# Nanobody substitutions against a bacterial DUF3791 domain-containing protein

The starting design is a nanobody (VHH) set against a largely helical surface of a bacterial DUF3791 domain-containing protein.

Target sequence: MDEKSQIIYMQTRLTRLAAERWKMSLPQVATLFEEKGVYHYIAKMWDLFHVEGDLAVLDDVKQYLDAKGATCG

Starting nanobody: EVQLVESGGGVVQPGGSLRLSCAASGFSISDYDMYWYRQAAGIERELIASIVGDDLKGYVDSVKGRFTISRDNSENTMYLQMNSLRAEDTGLYYCTADKDTYSRGRITIIEYWGQGTLVTVSS

Backbone model:
Amino acid sequence: MDEKSQIIYMQTRLTRLAAERWKMSLPQVATLFEEKGVYHYIAKMWDLFHVEGDLAVLDDVKQYLDAKGATCG
Amino acid sequence: EVQLVESGGGVVQPGGSLRLSCAASGFSISDYDMYWYRQAAGIERELIASIVGDDLKGYVDSVKGRFTISRDNSENTMYLQMNSLRAEDTGLYYCTADKDTYSRGRITIIEYWGQGTLVTVSS
């Protein structure tokens, strides 16, 4: 699986995981992630994120969203 | 006219220190997420450090505890303090700035790159 496909797969997994952990619908998470640039951020941070577990990546994404003034939860 | 200009690279012995600067013109760095990347010979560019939003900082494991990213919005300049340098830190160091804008369901990504500054760590 090439790197571009691995990134897309992580973006998909994080969307589902955020919906479950933050008690949001999948469309709500997808809209939030698009509006705040989370999908692009995952791609930019791939060298750090691909060696972490998905929950650790989600924590990093939450910190990013907090730094952008977003509230989720 | 937009520019990012890296400086501060050079030749240093293992264990030494360097401070890289990334001076921006044509835009305000306070509005942007900023990153340092490096590229060693024969390897794709790799992320080193990030400073996003209200100065949320991130580091890859290989540089944690040795490198410190910072920025001074009044000087419109980002910095990378590199301590305890190792041979594997040798490479061309790039700064980059990006900004995502979202309007009417459309994402626009603005991304700028510098030309790089060379760091050589050799015994």

Numbering runs sequentially along each chain and follows no antibody scheme. The nanobody's Y35, Y37, L47 and S50 gather around target K44, M45 and D47. CDR3 lies across target E34, E35 and H40, and its D98 and E111 form salt bridges with target K44. In CDR1, D33 pairs with target K68, while L56 in CDR2 rests on target Q63 and A67.

All structures and effects here are computed predictions, plausible but untested by experiment. Each candidate is compared with the parent sequence, the best design up to that point.

## Y102->H

Y102->H in CDR3 leaves the ranking about where it was. Tyrosine lies against target E34 and E35, whereas histidine touches only E35 and hydrogen-bonds to its backbone. Binder D100 also gains a bond to the backbone of target G37. The new bonds may merely offset the lost packing, and Y102 stays.

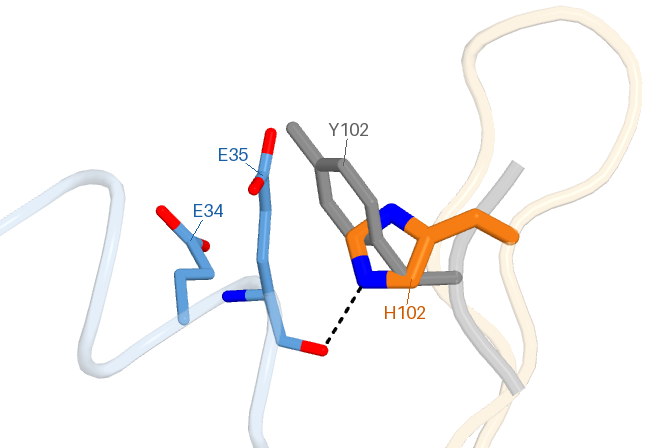
Y102->H beside target E34 and E35, with the old side chain gray, the new one orange and target residues blue. Here and below, any dashes link polar atoms that lie close in one sampled model; the discussion ignores those that don't recur across predictions.

## I109->S

With I109->S in CDR3, the candidate ranks worse. Isoleucine leans on target H40, and the model finds no reliable placement for serine. A side chain this short probably cannot cover the histidine ring.

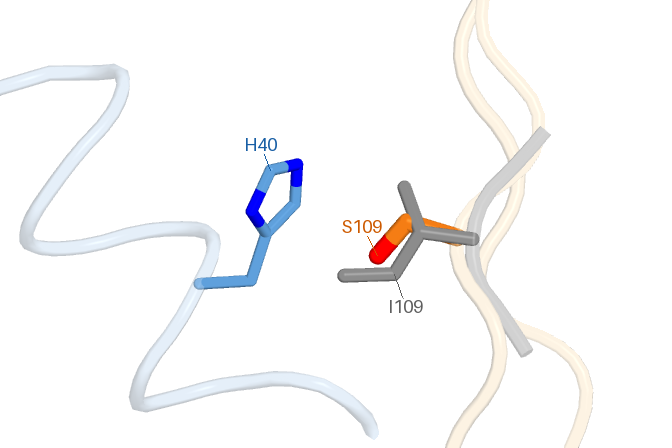
I109->S with target H40.

## I109->Q

I109->Q comes out level with the parent sequence. Glutamine still covers target H40 and adds a hydrogen bond to it. Binder D98 gains packing against H40 but loses its salt bridge to target K44, and binder Y35 loses contact with target M45. These changes seem to cancel, and I109 is retained.

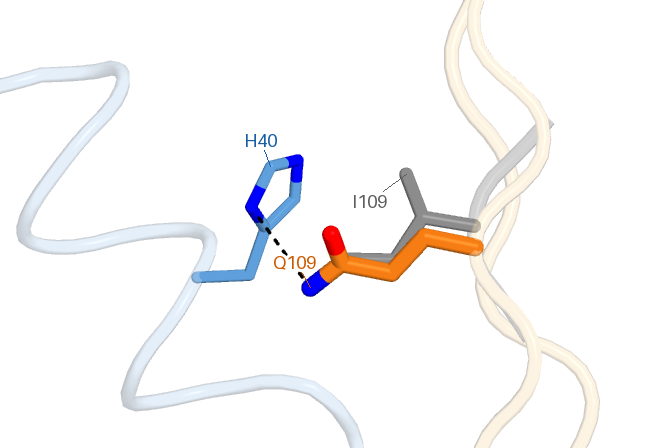
I109->Q next to target H40.

## L56->I

The CDR2 substitution L56->I is predicted to destabilize the complex severely. Leucine contacts target Q63 and A67, while the isoleucine variant cannot be positioned with confidence. The two are equal in size, so branching closer to the backbone may be the problem.

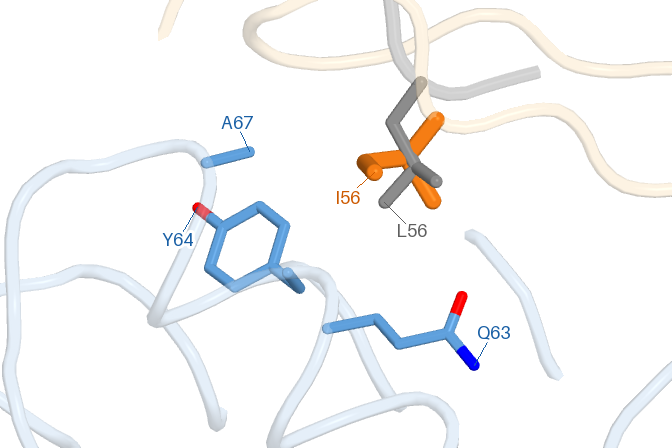
L56->I with target Q63, Y64 and A67.

## S50->I

S50->I, also in CDR2, falls behind in the prediction. The small serine fits against target M45, and no dependable arrangement emerges for isoleucine. Methionine usually suits a hydrophobic partner, but there may be too little room here.

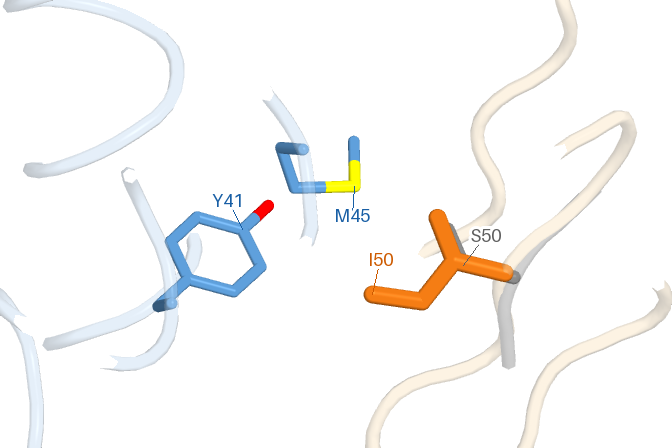
S50->I near target Y41 and M45.

## S103->R

S103->R in CDR3 makes no appreciable difference to the ranking and is not kept. Neither residue holds a lasting contact with the target, so the added charge apparently finds no partner.

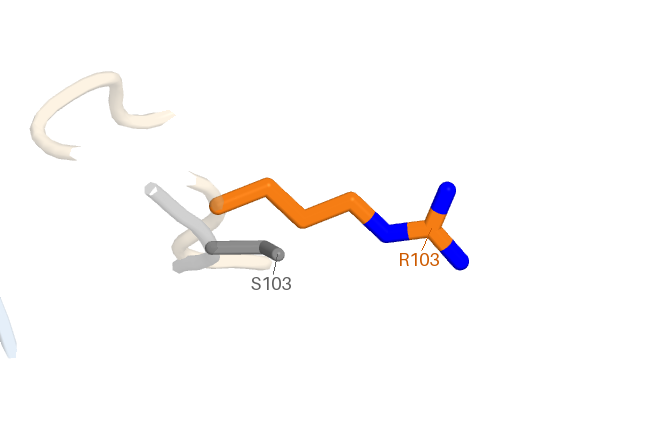
S103->R, with no target residue near enough to draw.

## I107->T

The modelled interface improves with I107->T in CDR3. Isoleucine simply rests against target E34, whereas threonine hydrogen-bonds to both its side chain and its backbone. A hydroxyl on a similarly branched residue likely suits this acidic spot better than hydrocarbon alone. T107 enters the parent sequence.

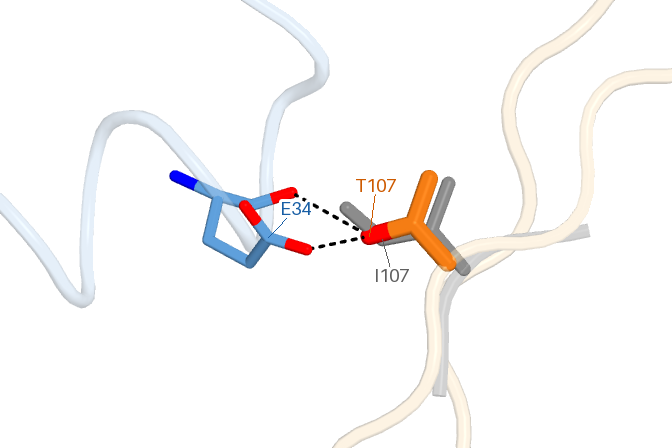
I107->T beside target E34.

## D100->S

D100->S in CDR3 comes out ahead in the prediction. Aspartate sits against target G37 and H40, while serine only grazes G37, so the contacts do not explain the gain. Removing a negative charge near target E34 and E35 is one possible cause. S100 is carried forward.

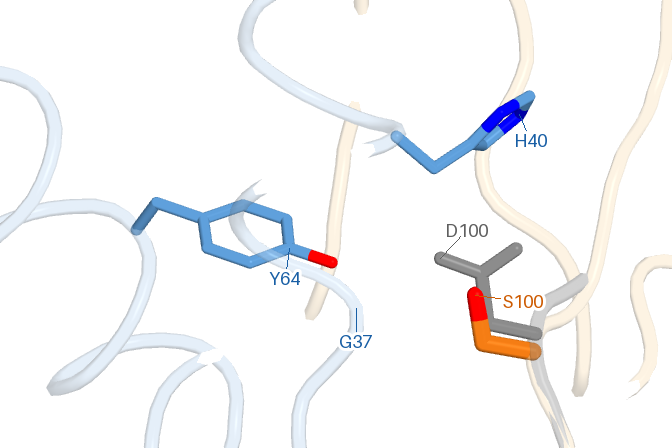
D100->S with target G37, H40 and Y64.

## G58->K

G58->K in CDR2 is predicted to stabilize the complex greatly. Glycine has no consistent target contact. Lysine lies along target M45, forms a salt bridge with D60 and hydrogen-bonds to Q63. Its hydrocarbon stem and charged tip appear well matched to a hydrophobic patch with an acid beside it.

Nearby, binder L56 trades target A67 for Y64, and binder D54 loses a backbone hydrogen bond with A67. K58 joins the parent sequence.

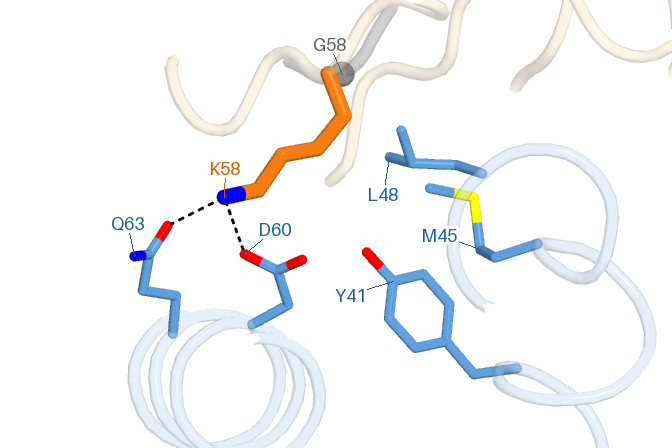
G58->K among target Y41, M45, L48, D60 and Q63.

## R104->G

The ranking holds steady with R104->G in CDR3. Neither arginine nor glycine engages the target persistently, which may be why so large a chemical change matters so little. R104 stays.

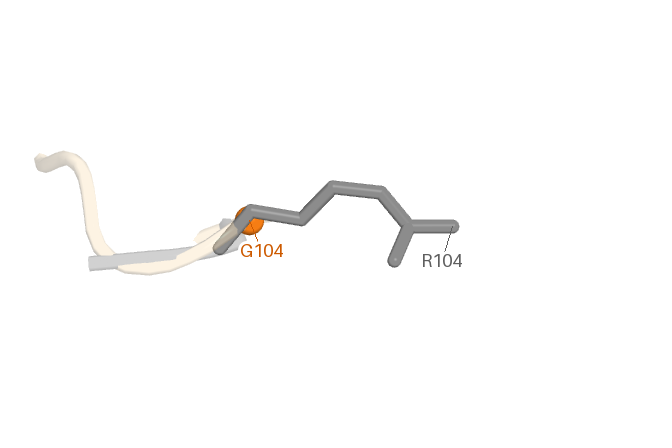
R104->G, with no target residue within drawing range.

## T107->N

T107->N ranks about even with the parent sequence. Asparagine touches target E34 without threonine's two hydrogen bonds. This suggests that threonine's advantage over isoleucine owes more to polarity than to those particular bonds. T107 remains.

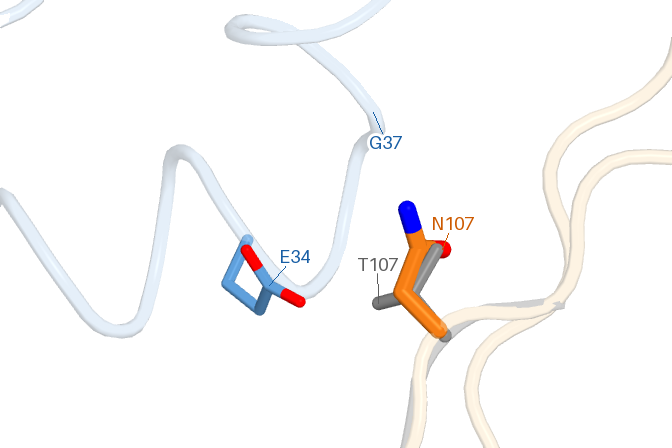
T107->N near target E34 and G37.

## V52->Y

The modelled interface deteriorates with V52->Y in CDR2. In the parent sequence, valine nestles against target Y64. Tyrosine gives up that contact and only brushes target A67, perhaps because its ring cannot fit the same space.

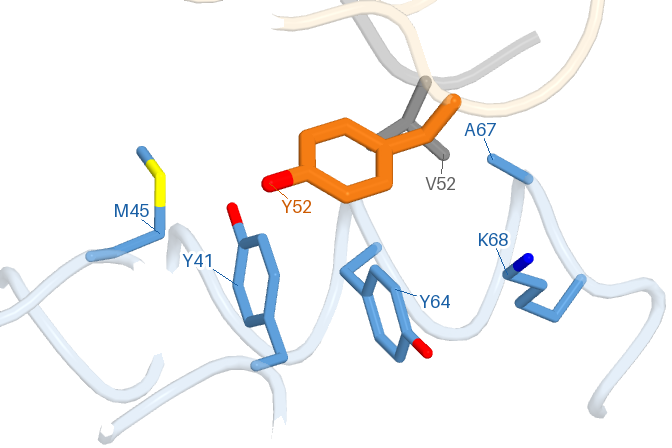
V52->Y with target residues including Y64, A67 and K68.

## K58->Y

K58->Y ranks far worse. Tyrosine contacts target M45, L48 and D60 and hydrogen-bonds to D60, but lysine's salt bridge to D60 and its bond to target Q63 are gone. Broader packing seems a poor replacement for a flexible, positively charged side chain.

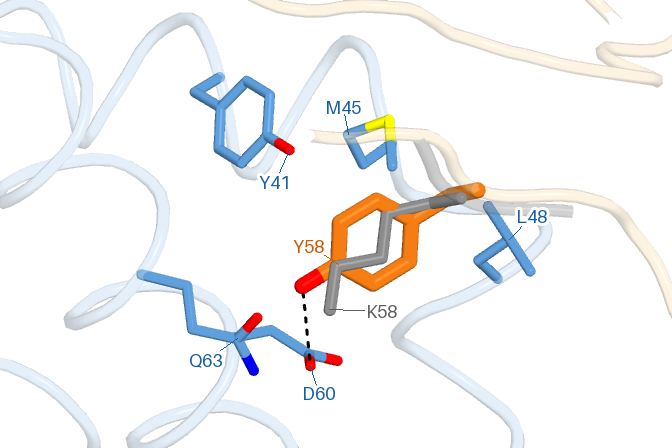
K58->Y among target Y41, M45, L48, D60 and Q63.

## S50->Y

S50->Y puts the candidate far behind in the prediction. Tyrosine keeps serine's contact with target M45 and also reaches Y41. However, binder Y35 loses M45, and binder L47 stops packing against target D47 as it and binder V60 pick up target L48. Together with the isoleucine result, this suggests that bulk here disturbs a close fit.

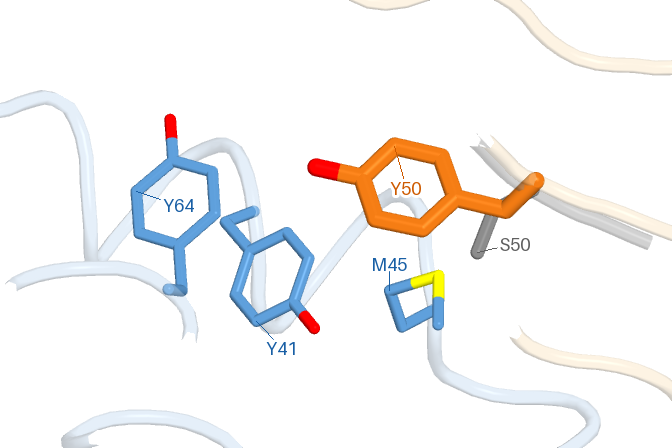
S50->Y beside target Y41, M45 and Y64.

## I109->L

I109->L is essentially neutral in the prediction and is not adopted. Leucine rests on target H40 as isoleucine does. Since glutamine is also tolerated and serine is not, size appears to matter more here than exact shape or polarity.

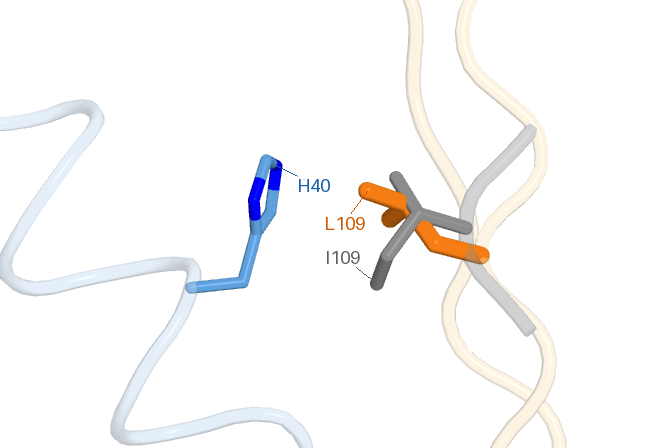
I109->L with target H40.

## D33->F

With D33->F in CDR1, the modelled interface deteriorates sharply. The salt bridge to target K68 gives way to ring contacts with target Y64 and K68. Binder V52 and L56 both lose Y64, binder T107 loses its bond to the side chain of target E34, and binder E44 approaches the like-charged target E3.

New packing of binder K58 against target D60, and of binder T96 against target K44, does not compensate. The lost charge pair and the disturbed CDR2 contacts probably both contribute.

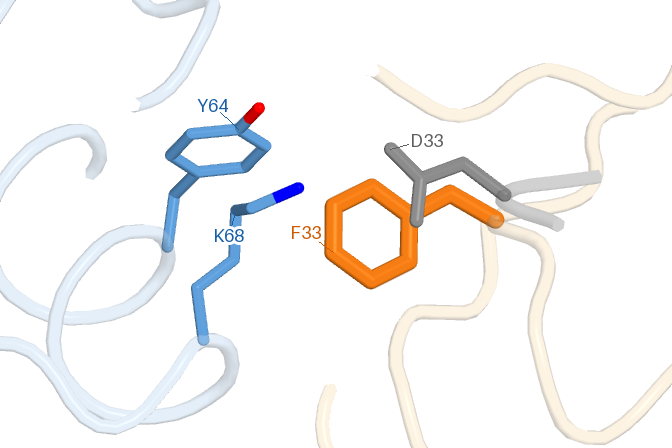
D33->F next to target Y64 and K68.

## The design with I107->T, D100->S and G58->K

The best design carries these three substitutions and ranks far better than the start, with a confidently predicted interface. G58->K is the largest single step.

Final nanobody: EVQLVESGGGVVQPGGSLRLSCAASGFSISDYDMYWYRQAAGIERELIASIVGDDLKKYVDSVKGRFTISRDNSENTMYLQMNSLRAEDTGLYYCTADKSTYSRGRTTIIEYWGQGTLVTVSS

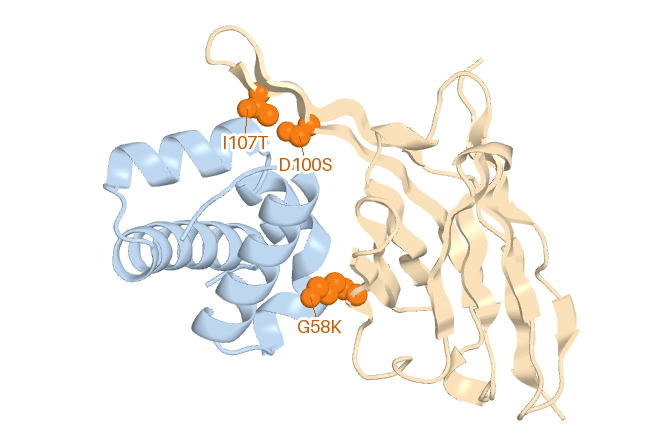
The whole final complex, with the target pale blue, the nanobody pale orange and the side chains from G58->K, D100->S and I107->T as orange spheres.

## What this target wants from a binder

The predictions favor matched charges: lysine at binder position 58 for target D60, and aspartate at 33 for target K68. Binder D98 and E111 also pair with target K44, though neither is varied here.

Around target M45 and Y64, the model prefers a close fit, with a small serine at binder position 50, a compact valine at 52 and leucine at 56. Binder Y35, Y37 and L47, also unvaried, supply further contacts around target K44, M45 and D47.

In CDR3, the predictions favor a polar residue at 107 beside target E34, serine over aspartate at 100, and a side chain at 109 large enough to cover target H40. The substitutions tried at 102, 103 and 104 change little.

The changes predicted to weaken binding, and so best avoided, are aromatic rings in place of the charges at binder positions 33 and 58, added bulk at 50 or 52, isoleucine at 56 and shortening 109 to serine.